# Antibody Design Against a DUF5615 Domain-Containing Protein

The target is a DUF5615 domain-containing protein from Cyanophyceae, or possibly one domain of it: MKIWVDAQPPPTLANWLSDTFSVEAYALRELSLRDAKDIEIFEAARSEGAIILTKDSDFIDLVCRLGIPPQILWLTCGNVTNRNLRQLLMLTLPEALEQLNQEMMMIEIGNINS

The starting antibody Fv, numbered sequentially along each chain, is: VH: QVQLVQSGAEVKKPGSSVKVSCKASGGTFSSYVISWVRQAPGQGLEWMGWIDVVHGFKNYAQKFQGRVIITADESSNTAYMELNSLKSEDTAVYYCAKSLGGPYNRGIYTLYMLLEIWGQGTMVTVSS VL: DIVLTQTPLSLPVSLGDQASISCRSSQSLDSSKGKNSLHWYLQKPGQSPKLLIYKVSNRASGVPDRFSGSGSGTDFTLKISRVEAEDLGVYFCSQEGGFTEHTFGAGTKLELK

The predicted pose of the binder on its target:
């Protein structure tokens, strides 16, 4: 499972995801896509069979218009520390990855705190 | 049990508009998508579009683009479908339908289009 | 746009018969995103449609095992091993192309001879 981490999440998140969840994760800068337009990233991810992990709603707008692939992991937890983001993902990402394996088009990971 | 309850039947004149409501209640679910499907008397099913009640993402079938407006009120978990410039051919039962999504997990939400739960339907009659 | 063609449009049966309904797609549904996107609905007289089979072959909750779905590519089939009175109504196949396209077949009316 390939995951492309958009620019808004912390730049070290891709390495942590790869180490923690046994996924193939890359930051966009590792793919020479850091400054690419959202449509260019979307089309490249489609060609490579990658999932886009983003805080940006523009990728959800794209998938609603153009369909999958790529599937989207959308983070709506707001501005959080890297530690709190990783803690959230430890709790939520195993199920989110299972839902993506069940061909869900987009998974939103939001704040689980009341 | 999750239920969808729609607004009551309406009789409209050609050229007017109609707005049908659809409220989701009961149970828990991981998808906020509500779709609209209509059925003319003695005819098949026709998809009109959908909305995510929480985020407002939406899409319309090409046939209805420019005439349909689908909206939502997150606080009441209600979707609305408004059809403008009504013609006699728009006489139909209008259904809302939704997916429950994947298993409910706090903090995980899905966009999924399986029409598992259907409203009771709203008859809209367009006659001069 | 994907067109679903159902055959037959009317299927007269006796109770206890086997029944078979075909749904043919104008394009293959075997793409990585379109695979398993073919569903079946039953609409009984005077009722809303109800989900019967999802993702080609999975029975929805409460659906008896006399209903089965199969197929791939462009050709899909719904079978009823022994028709009961409660099975009478109109059967629709449906496909979703994600959130961008949804289509229904014209329906097959399962009715008594």
């Amino acid at each position: 499972m390939k995951i492309w981490v958009d620019a808004q999440p912390p730049p070290t998140l891709a390495n942590w995801l790869s180490d923690t969840f046994s996924v193939e994760a890359y930051a966009l800068r590792e793919l020479s896509l850091r400054d690419a337009k959202d449509i260019e990233i979307f089309e490249a991810a489609r060609s490579e069979g990658a999932i886009i992990l983003t805080k940006d709603s523009d990728f959800i707008d794209l998938v609603c218009r153009l369909g999958i692939p790529p599937q989207i992991l959308w983070l709506t937890c707001g501005n959080v520390t890297n530690r709190n983001l990783r803690q959230l993902l430890m709790l939520t990402l195993p199920e989110a990855l299972e839902q993506l394996n069940q061909e869900m088009m987009m998974i939103e990971i939001g704040n689980i705190n009341s | 049990q999750v239920q969808l309850v729609q607004s009551g039947a309406e009789v409209k004149k050609p050229g007017s508009s109609v707005k049908v409501s659809c409220k989701a209640s009961g149970g828990t679910f991981s998808s906020y998508v509500i779709s609209w499907v209509r059925q003319a008397p003695g005819q098949g099913l026709e998809w009109m579009g959908w909305i995510d009640v929480v985020h407002g993402f939406k899409n319309y079938a090409q046939k209805f683009q420019g005439r349909v407006i689908i909206t939502a009120d997150e606080s009441s978990n209600t979707a609305y479908m408004e059809l403008n410039s009504l013609k006699s051919e728009d006489t139909a039962v209008y259904y809302c339908a939704k997916s429950l999504g994947g298993p409910y997990n706090r903090g995980i939400y899905t966009l999924y289009m399986l029409l598992e739960i259907w409203g009771q339907g709203t008859m809209v009659t367009v006659s001069s | 746009d994907i067109v679903l063609t159902q055959t037959p449009l009317s299927l007269p049966v006796s109770l206890g018969d086997q029944a078979s309904i075909s749904c043919r797609s104008s394009q293959s549904l075997d793409s990585s995103k379109g695979k398993n996107s073919l569903h079946w609905y039953l609409q009984k007289p005077g009722q809303s449609p109800k989900l019967l089979i999802y993702k080609v072959s999975n029975r929805a909750s409460g659906v008896p095992d006399r209903f089965s779905g199969s197929g791939s590519g462009t050709d899909f089939t719904l079978k009823i091993s022994r028709v009961e009175a409660e099975d009478l109504g109109v059967y629709f196949c449906s496909q979703e192309g994600g959130f961008t396209e949804h289509t229904f077949g014209a329906g097959t009316k399962l009715e008594l001879k």

All structures and binding outcomes here are predicted by computation, and none is measured.

## The light-chain loops

The first candidate carries light Ser32→Gly in CDR-L1, where the serine has no steady contact with the target. It ranks lower than the starting design, which remains the reference. The glycine only grazes target Glu103. Contacts do not explain the loss, though glycine may make the loop too flexible.

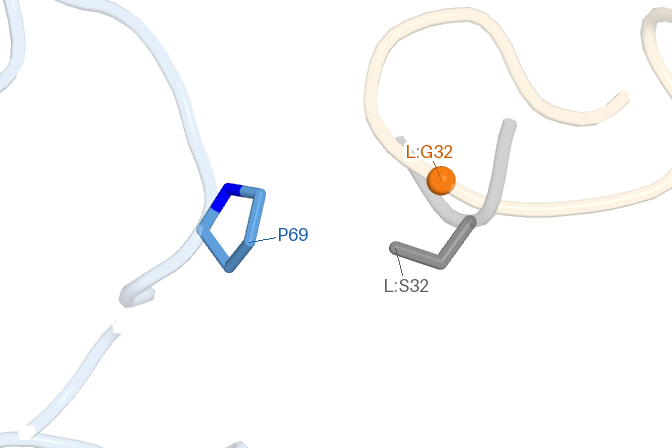
Light Ser32→Gly is shown with target Pro69, with the old side chain in gray, the new one in orange and target residues in blue. These views use one predicted model apiece and draw its polar contacts as dashes; the text goes by what most predictions agree on, which may be fewer bonds.

In CDR-L3, light Gly98→Asn replaces a residue that just brushes target Met105. Computed binding goes up, and this candidate becomes the reference. Asn98 lies against target Gly67 and Ile68 and forms a backbone-to-backbone hydrogen bond with Ile68. Light Phe99 also reaches Ile68 and heavy Leu111 reaches Met105, while light Thr100 leaves Arg65. Asparagine probably helps by filling space and settling the backbone against this target loop.

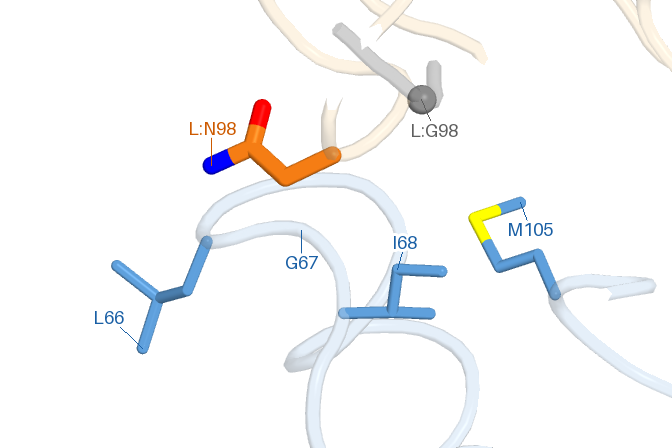
Light Gly98→Asn is shown with target Leu66, Gly67, Ile68 and Met105.

## CDR-H2 and its surroundings

The next candidate combines heavy Trp50→Ile with light Lys55→Gln. The tryptophan, in CDR-H2, rests on target Cys64 and Met105, and the lysine, in CDR-L2, hydrogen-bonds to the backbone of target Gln102. The predicted loss is large, and both edits are dropped. No reliable bound arrangement emerges, so new contacts cannot be read. Removing a broad aromatic surface or a charged hydrogen-bond donor could each be costly, and the pair does not separate them.

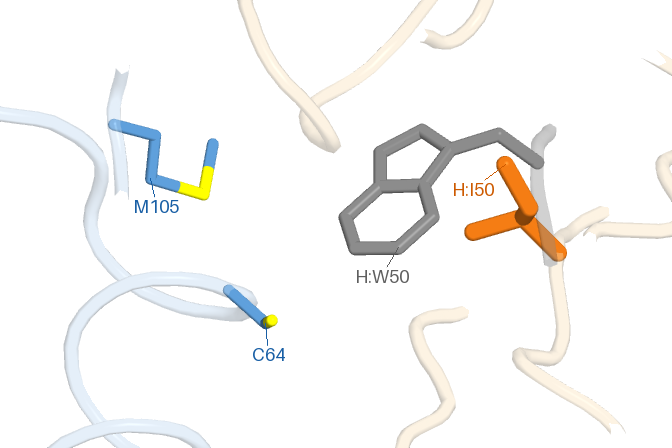
Heavy Trp50→Ile is shown with target Cys64 and Met105.

Heavy Phe57→Tyr adds a hydroxyl to a CDR-H2 ring that contacts target Ile60, Asp61, Cys64 and Trp74. The modelled interaction gets weaker, so Phe57 stays. Tyrosine keeps the helical contacts but loses Trp74. Elsewhere, heavy Tyr109 stops packing on target Glu108 and heavy Pro103 meets Glu95. The hydroxyl finds no target hydrogen bond and probably fits poorly in this largely nonpolar patch.

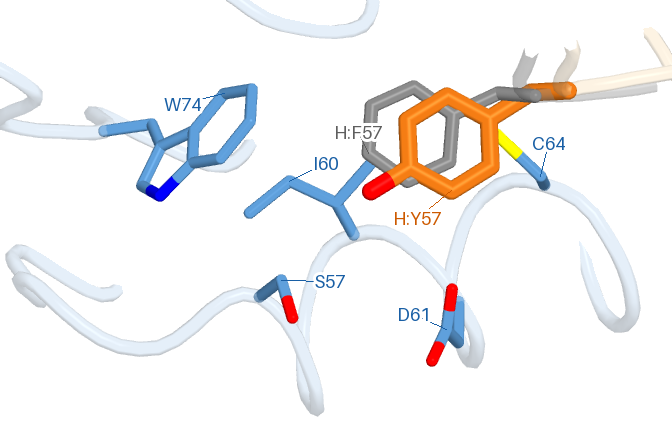
Heavy Phe57→Tyr is shown with target Ser57, Ile60, Asp61, Cys64 and Trp74.

## CDR-H3 along the target's strand

Heavy Tyr109→Asn and heavy Leu111→Ala shrink residues that pair, backbone to backbone, with a target strand. Tyr109 bonds to and packs against Glu108, while Leu111 bonds to Met106 and covers Met105 and Met106. Computed binding goes down, and the reference stands. Asn109 preserves both interactions with Glu108, but Ala111 loses its backbone bond and only skims target Met104 and Met106. Lost hydrophobic packing at 111 is a plausible cause, although neither edit is tested alone.

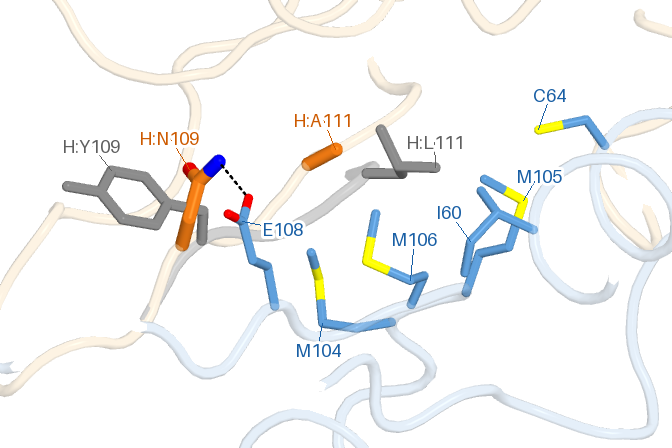
Heavy Tyr109→Asn and Leu111→Ala are shown with target Ile60, Cys64, Met104, Met105, Met106 and Glu108.

Earlier in the loop come heavy Arg106→Asp and heavy Gly107→Arg. Arg106 leans on target Ile112, and Gly107 shares a backbone hydrogen bond with target Gly110. The result is a predicted gain, and both edits enter the reference. Asp106 makes a backbone bond with Ile112, while Arg107 keeps the Gly110 bond and lays its long side chain against target Thr92. Heavy Pro103 now touches Ile112, and heavy Tyr104 hydrogen-bonds to Glu95, though some packing on target Asp61, Glu95 and Ala96 is lost. Extended backbone pairing and added packing may both contribute, so the credit belongs to the pair.

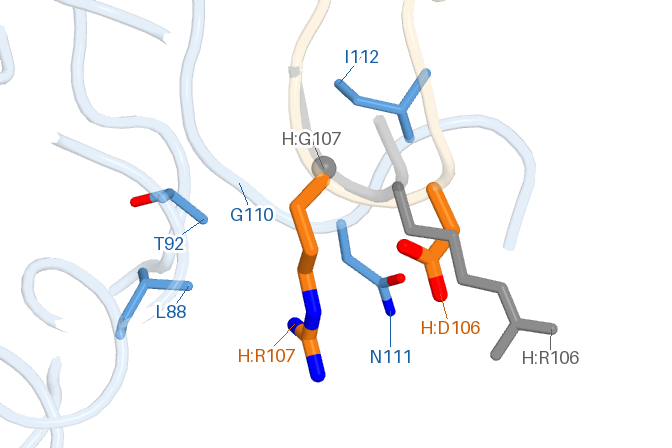
Heavy Arg106→Asp and Gly107→Arg are shown with target Leu88, Thr92, Gly110, Asn111 and Ile112.

Heavy Tyr109→Trp enlarges a ring that now touches target Met106, Glu108 and Ile112, at a position backbone-bonded to Glu108. This candidate ranks far lower and is set aside. Tryptophan retains all of those interactions, so the changes lie nearby. Heavy Pro103 leaves Ile112, heavy Tyr104 switches its hydrogen bond from Glu95 to Gln99, and light Ser31 loses a bond to Glu103. The bulkier ring may displace its neighbours, though the contacts hardly account for so large a drop.

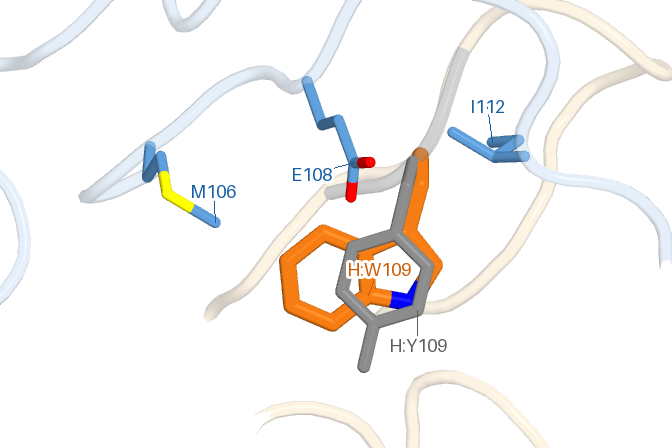
Heavy Tyr109→Trp is shown with target Met106, Glu108 and Ile112.

Another candidate pairs heavy Tyr109→Trp with light Phe99→Tyr, in CDR-L3. Tyr109 has the same strand contacts as before, and Phe99 sits against target Ile68 and Met105. The modelled interaction gets much weaker, and neither edit is kept. Tyr99 preserves its packing and adds a hydrogen bond to the backbone of target Glu103. Trp109 holds only Glu108, and heavy Pro103 and Asp106 both let go of Ile112. Since tryptophan alone already gives a large predicted loss, it is the likelier cause.

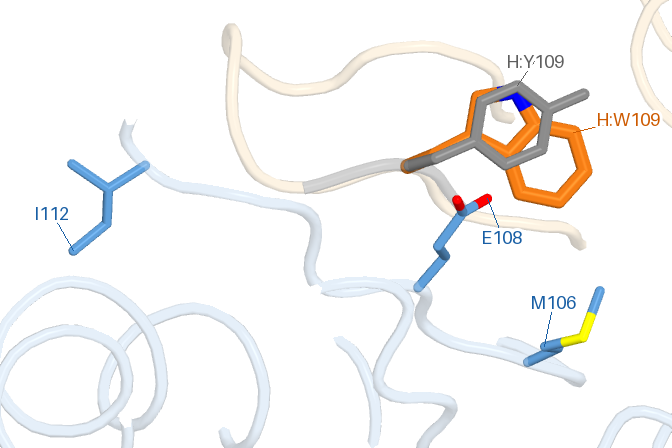
Heavy Tyr109→Trp is shown with target Met106, Glu108 and Ile112.

## The heavy-chain loops and the target's helix

Heavy Phe29→Ser and heavy Tyr104→Phe are made together. Phe29, in CDR-H1, has no lasting target contact, while Tyr104, in CDR-H3, lies on target Glu95 and Gln99 and hydrogen-bonds to Glu95. The candidate ranks higher and becomes the reference, carrying both edits forward. Ser29 also makes no steady contact, and Phe104 keeps the packing without the hydrogen bond. That bond therefore seems dispensable, but the contacts neither explain the gain nor assign it to one edit.

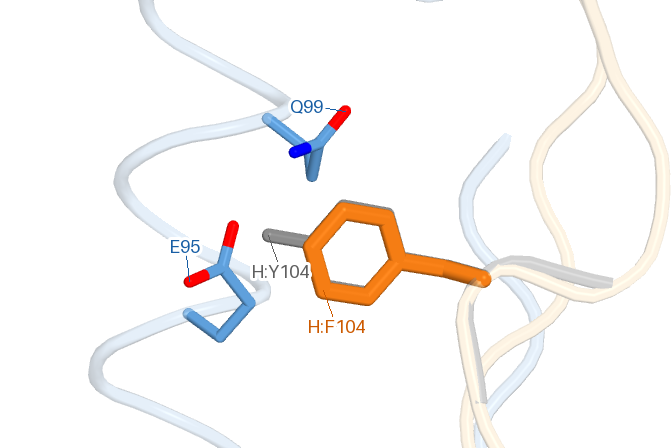
Heavy Tyr104→Phe is shown with target Glu95 and Gln99.

## CDR-L3 and CDR-H3

Light Asn98→Pro revisits the residue that packs against target Gly67 and Ile68 and pairs with the Ile68 backbone. Computed binding falls sharply, and Asn98 is retained. Proline makes only glancing contact from target Leu66 to Pro69, the backbone bond disappears, and light Phe99 comes away from Ile68 and Met105. Proline has no amide hydrogen and restricts backbone angles, so it probably cannot adopt the pairing that asparagine supports.

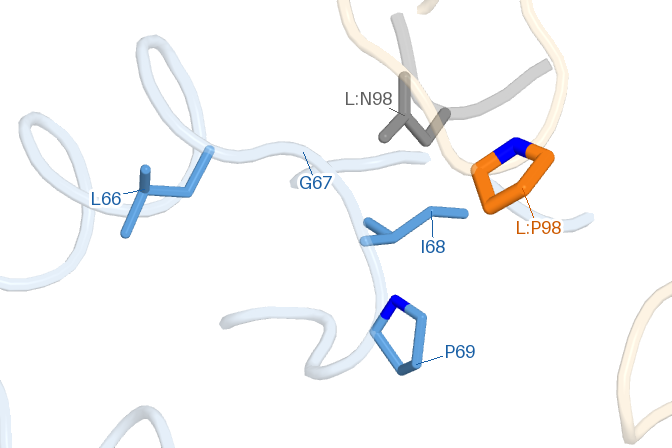
Light Asn98→Pro is shown with target Leu66, Gly67, Ile68 and Pro69.

Heavy Tyr112→Phe removes the hydroxyl from a CDR-H3 ring resting on target Met104. A predicted loss follows, leaving the reference unchanged. Phenylalanine still touches Met104, so the contacts offer no explanation. The hydroxyl may matter for solvation or for the antibody's own structure.

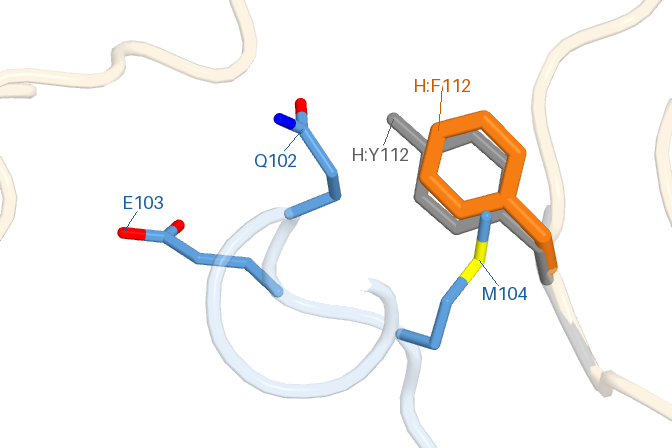
Heavy Tyr112→Phe is shown with target Gln102, Glu103 and Met104.

Heavy Tyr109→Trp and light Phe99→Tyr are now applied to the current reference. Here Tyr109 is backbone-bonded to target Glu108 and packs on Glu108 and Ile112, while Phe99 contacts Ile68 and Met105. The candidate ranks much lower and is discarded. Tyr99 again bonds to the target Glu103 backbone, and Trp109 keeps Glu108, but heavy residues 103, 106 and 109 all lose Ile112. This repeated pattern suggests that tryptophan unsettles the loop's hold on the target's tail.

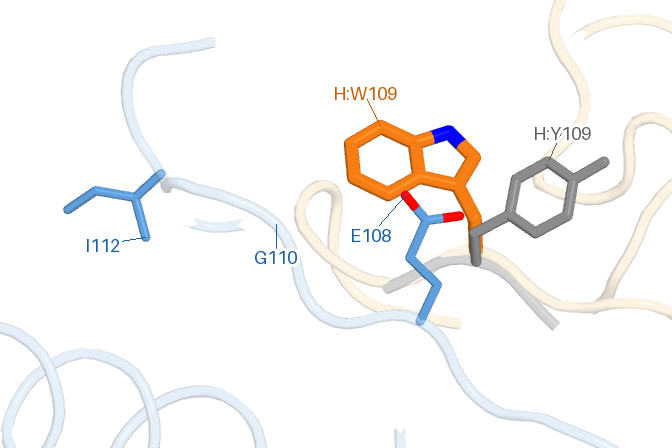
Heavy Tyr109→Trp is shown with target Glu108, Gly110 and Ile112.

Heavy Ile108→Asp and heavy Thr110→Gly alter the middle of CDR-H3. Ile108 packs against target Thr92 and Glu95, and Thr110 against target Gln99, Met104 and Ile107. Computed binding drops steeply, and both edits are rejected. The complex cannot be modelled with confidence. Aspartate would put negative charge near Glu95, while glycine would remove packing and loosen the backbone, so either could be responsible.

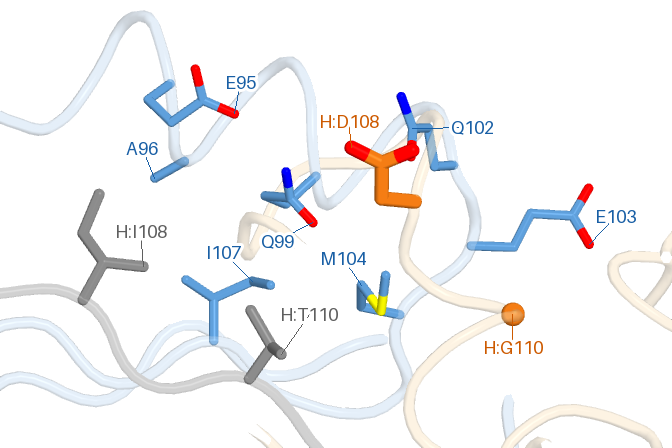
Heavy Ile108→Asp and Thr110→Gly, laid onto the reference's pose, are shown with target Glu95, Ala96, Gln99, Gln102, Glu103, Met104 and Ile107.

Heavy Phe104→Tyr and light Phe99→Tyr each add a hydroxyl, one to the ring on target Glu95 and Gln99, the other to the ring on target Ile68 and Met105. The modelled interaction is about unchanged, and the reference is kept. Both rings hold their packing, with Tyr104 hydrogen-bonding to Glu95 and Tyr99 to the Glu103 backbone. The new bonds may merely repay the cost of shedding water, or the edits may offset each other. The result also supports Trp109 as the main liability in the earlier pairings with Tyr99.

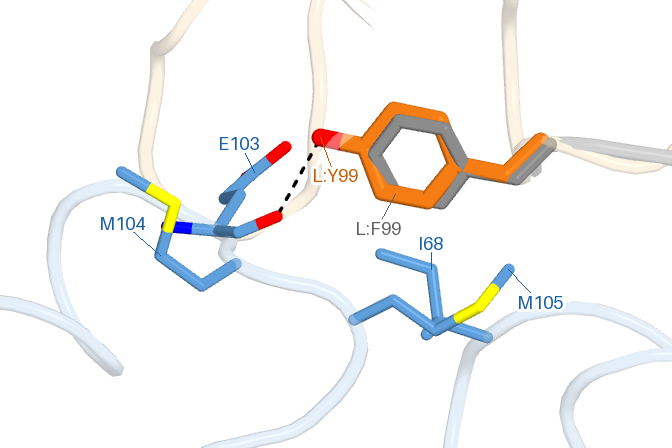
Light Phe99→Tyr is shown with target Ile68, Glu103, Met104 and Met105.

## The whole interface

The best design carries light Gly98→Asn and heavy Phe29→Ser, Tyr104→Phe, Arg106→Asp and Gly107→Arg. Its predicted binding is far stronger than that of the starting design, and its interface is modelled with confidence.

Its sequence is: VH: QVQLVQSGAEVKKPGSSVKVSCKASGGTSSSYVISWVRQAPGQGLEWMGWIDVVHGFKNYAQKFQGRVIITADESSNTAYMELNSLKSEDTAVYYCAKSLGGPFNDRIYTLYMLLEIWGQGTMVTVSS VL: DIVLTQTPLSLPVSLGDQASISCRSSQSLDSSKGKNSLHWYLQKPGQSPKLLIYKVSNRASGVPDRFSGSGSGTDFTLKISRVEAEDLGVYFCSQEGNFTEHTFGAGTKLELK

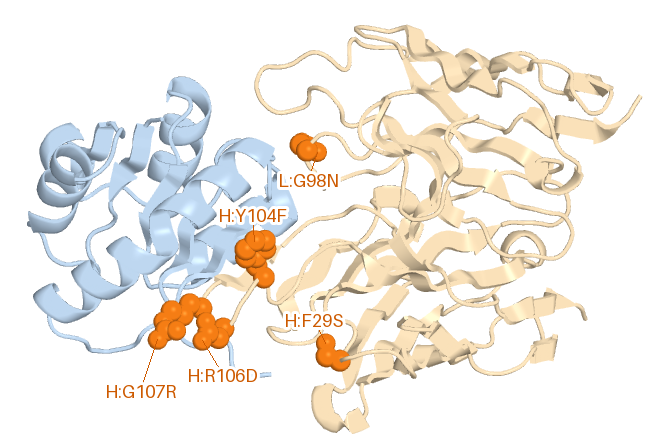
The final complex is shown with the target in pale blue, the antibody in pale orange and the side chains that differ from the start as orange spheres.

The predictions favor a CDR-H3 that pairs its backbone with the target from Met105 to Ile112, through heavy Asp106, Arg107, Tyr109 and Leu111. Tyrosine is preferred at heavy 109 and 112. Paired edits suggest keeping nonpolar bulk at heavy 108 and 111 and threonine at heavy 110, while heavy 104 appears to accept phenylalanine or tyrosine against target Glu95 and Gln99.

Around target Cys64 and Trp74, the models favor heavy Phe57, and probably heavy Trp50, with light Lys55 retained at target Gln102. At target Ile68, they favor backbone pairing from light Asn98 beside an aromatic ring at light 99.

The substitutions to avoid, on these predictions, are tryptophan at heavy 109, proline at light 98, tyrosine at heavy 57, phenylalanine at heavy 112 and glycine at light 32. Well-fitted packing and intact backbone pairing appear to matter more to this target than extra side-chain hydrogen bonds.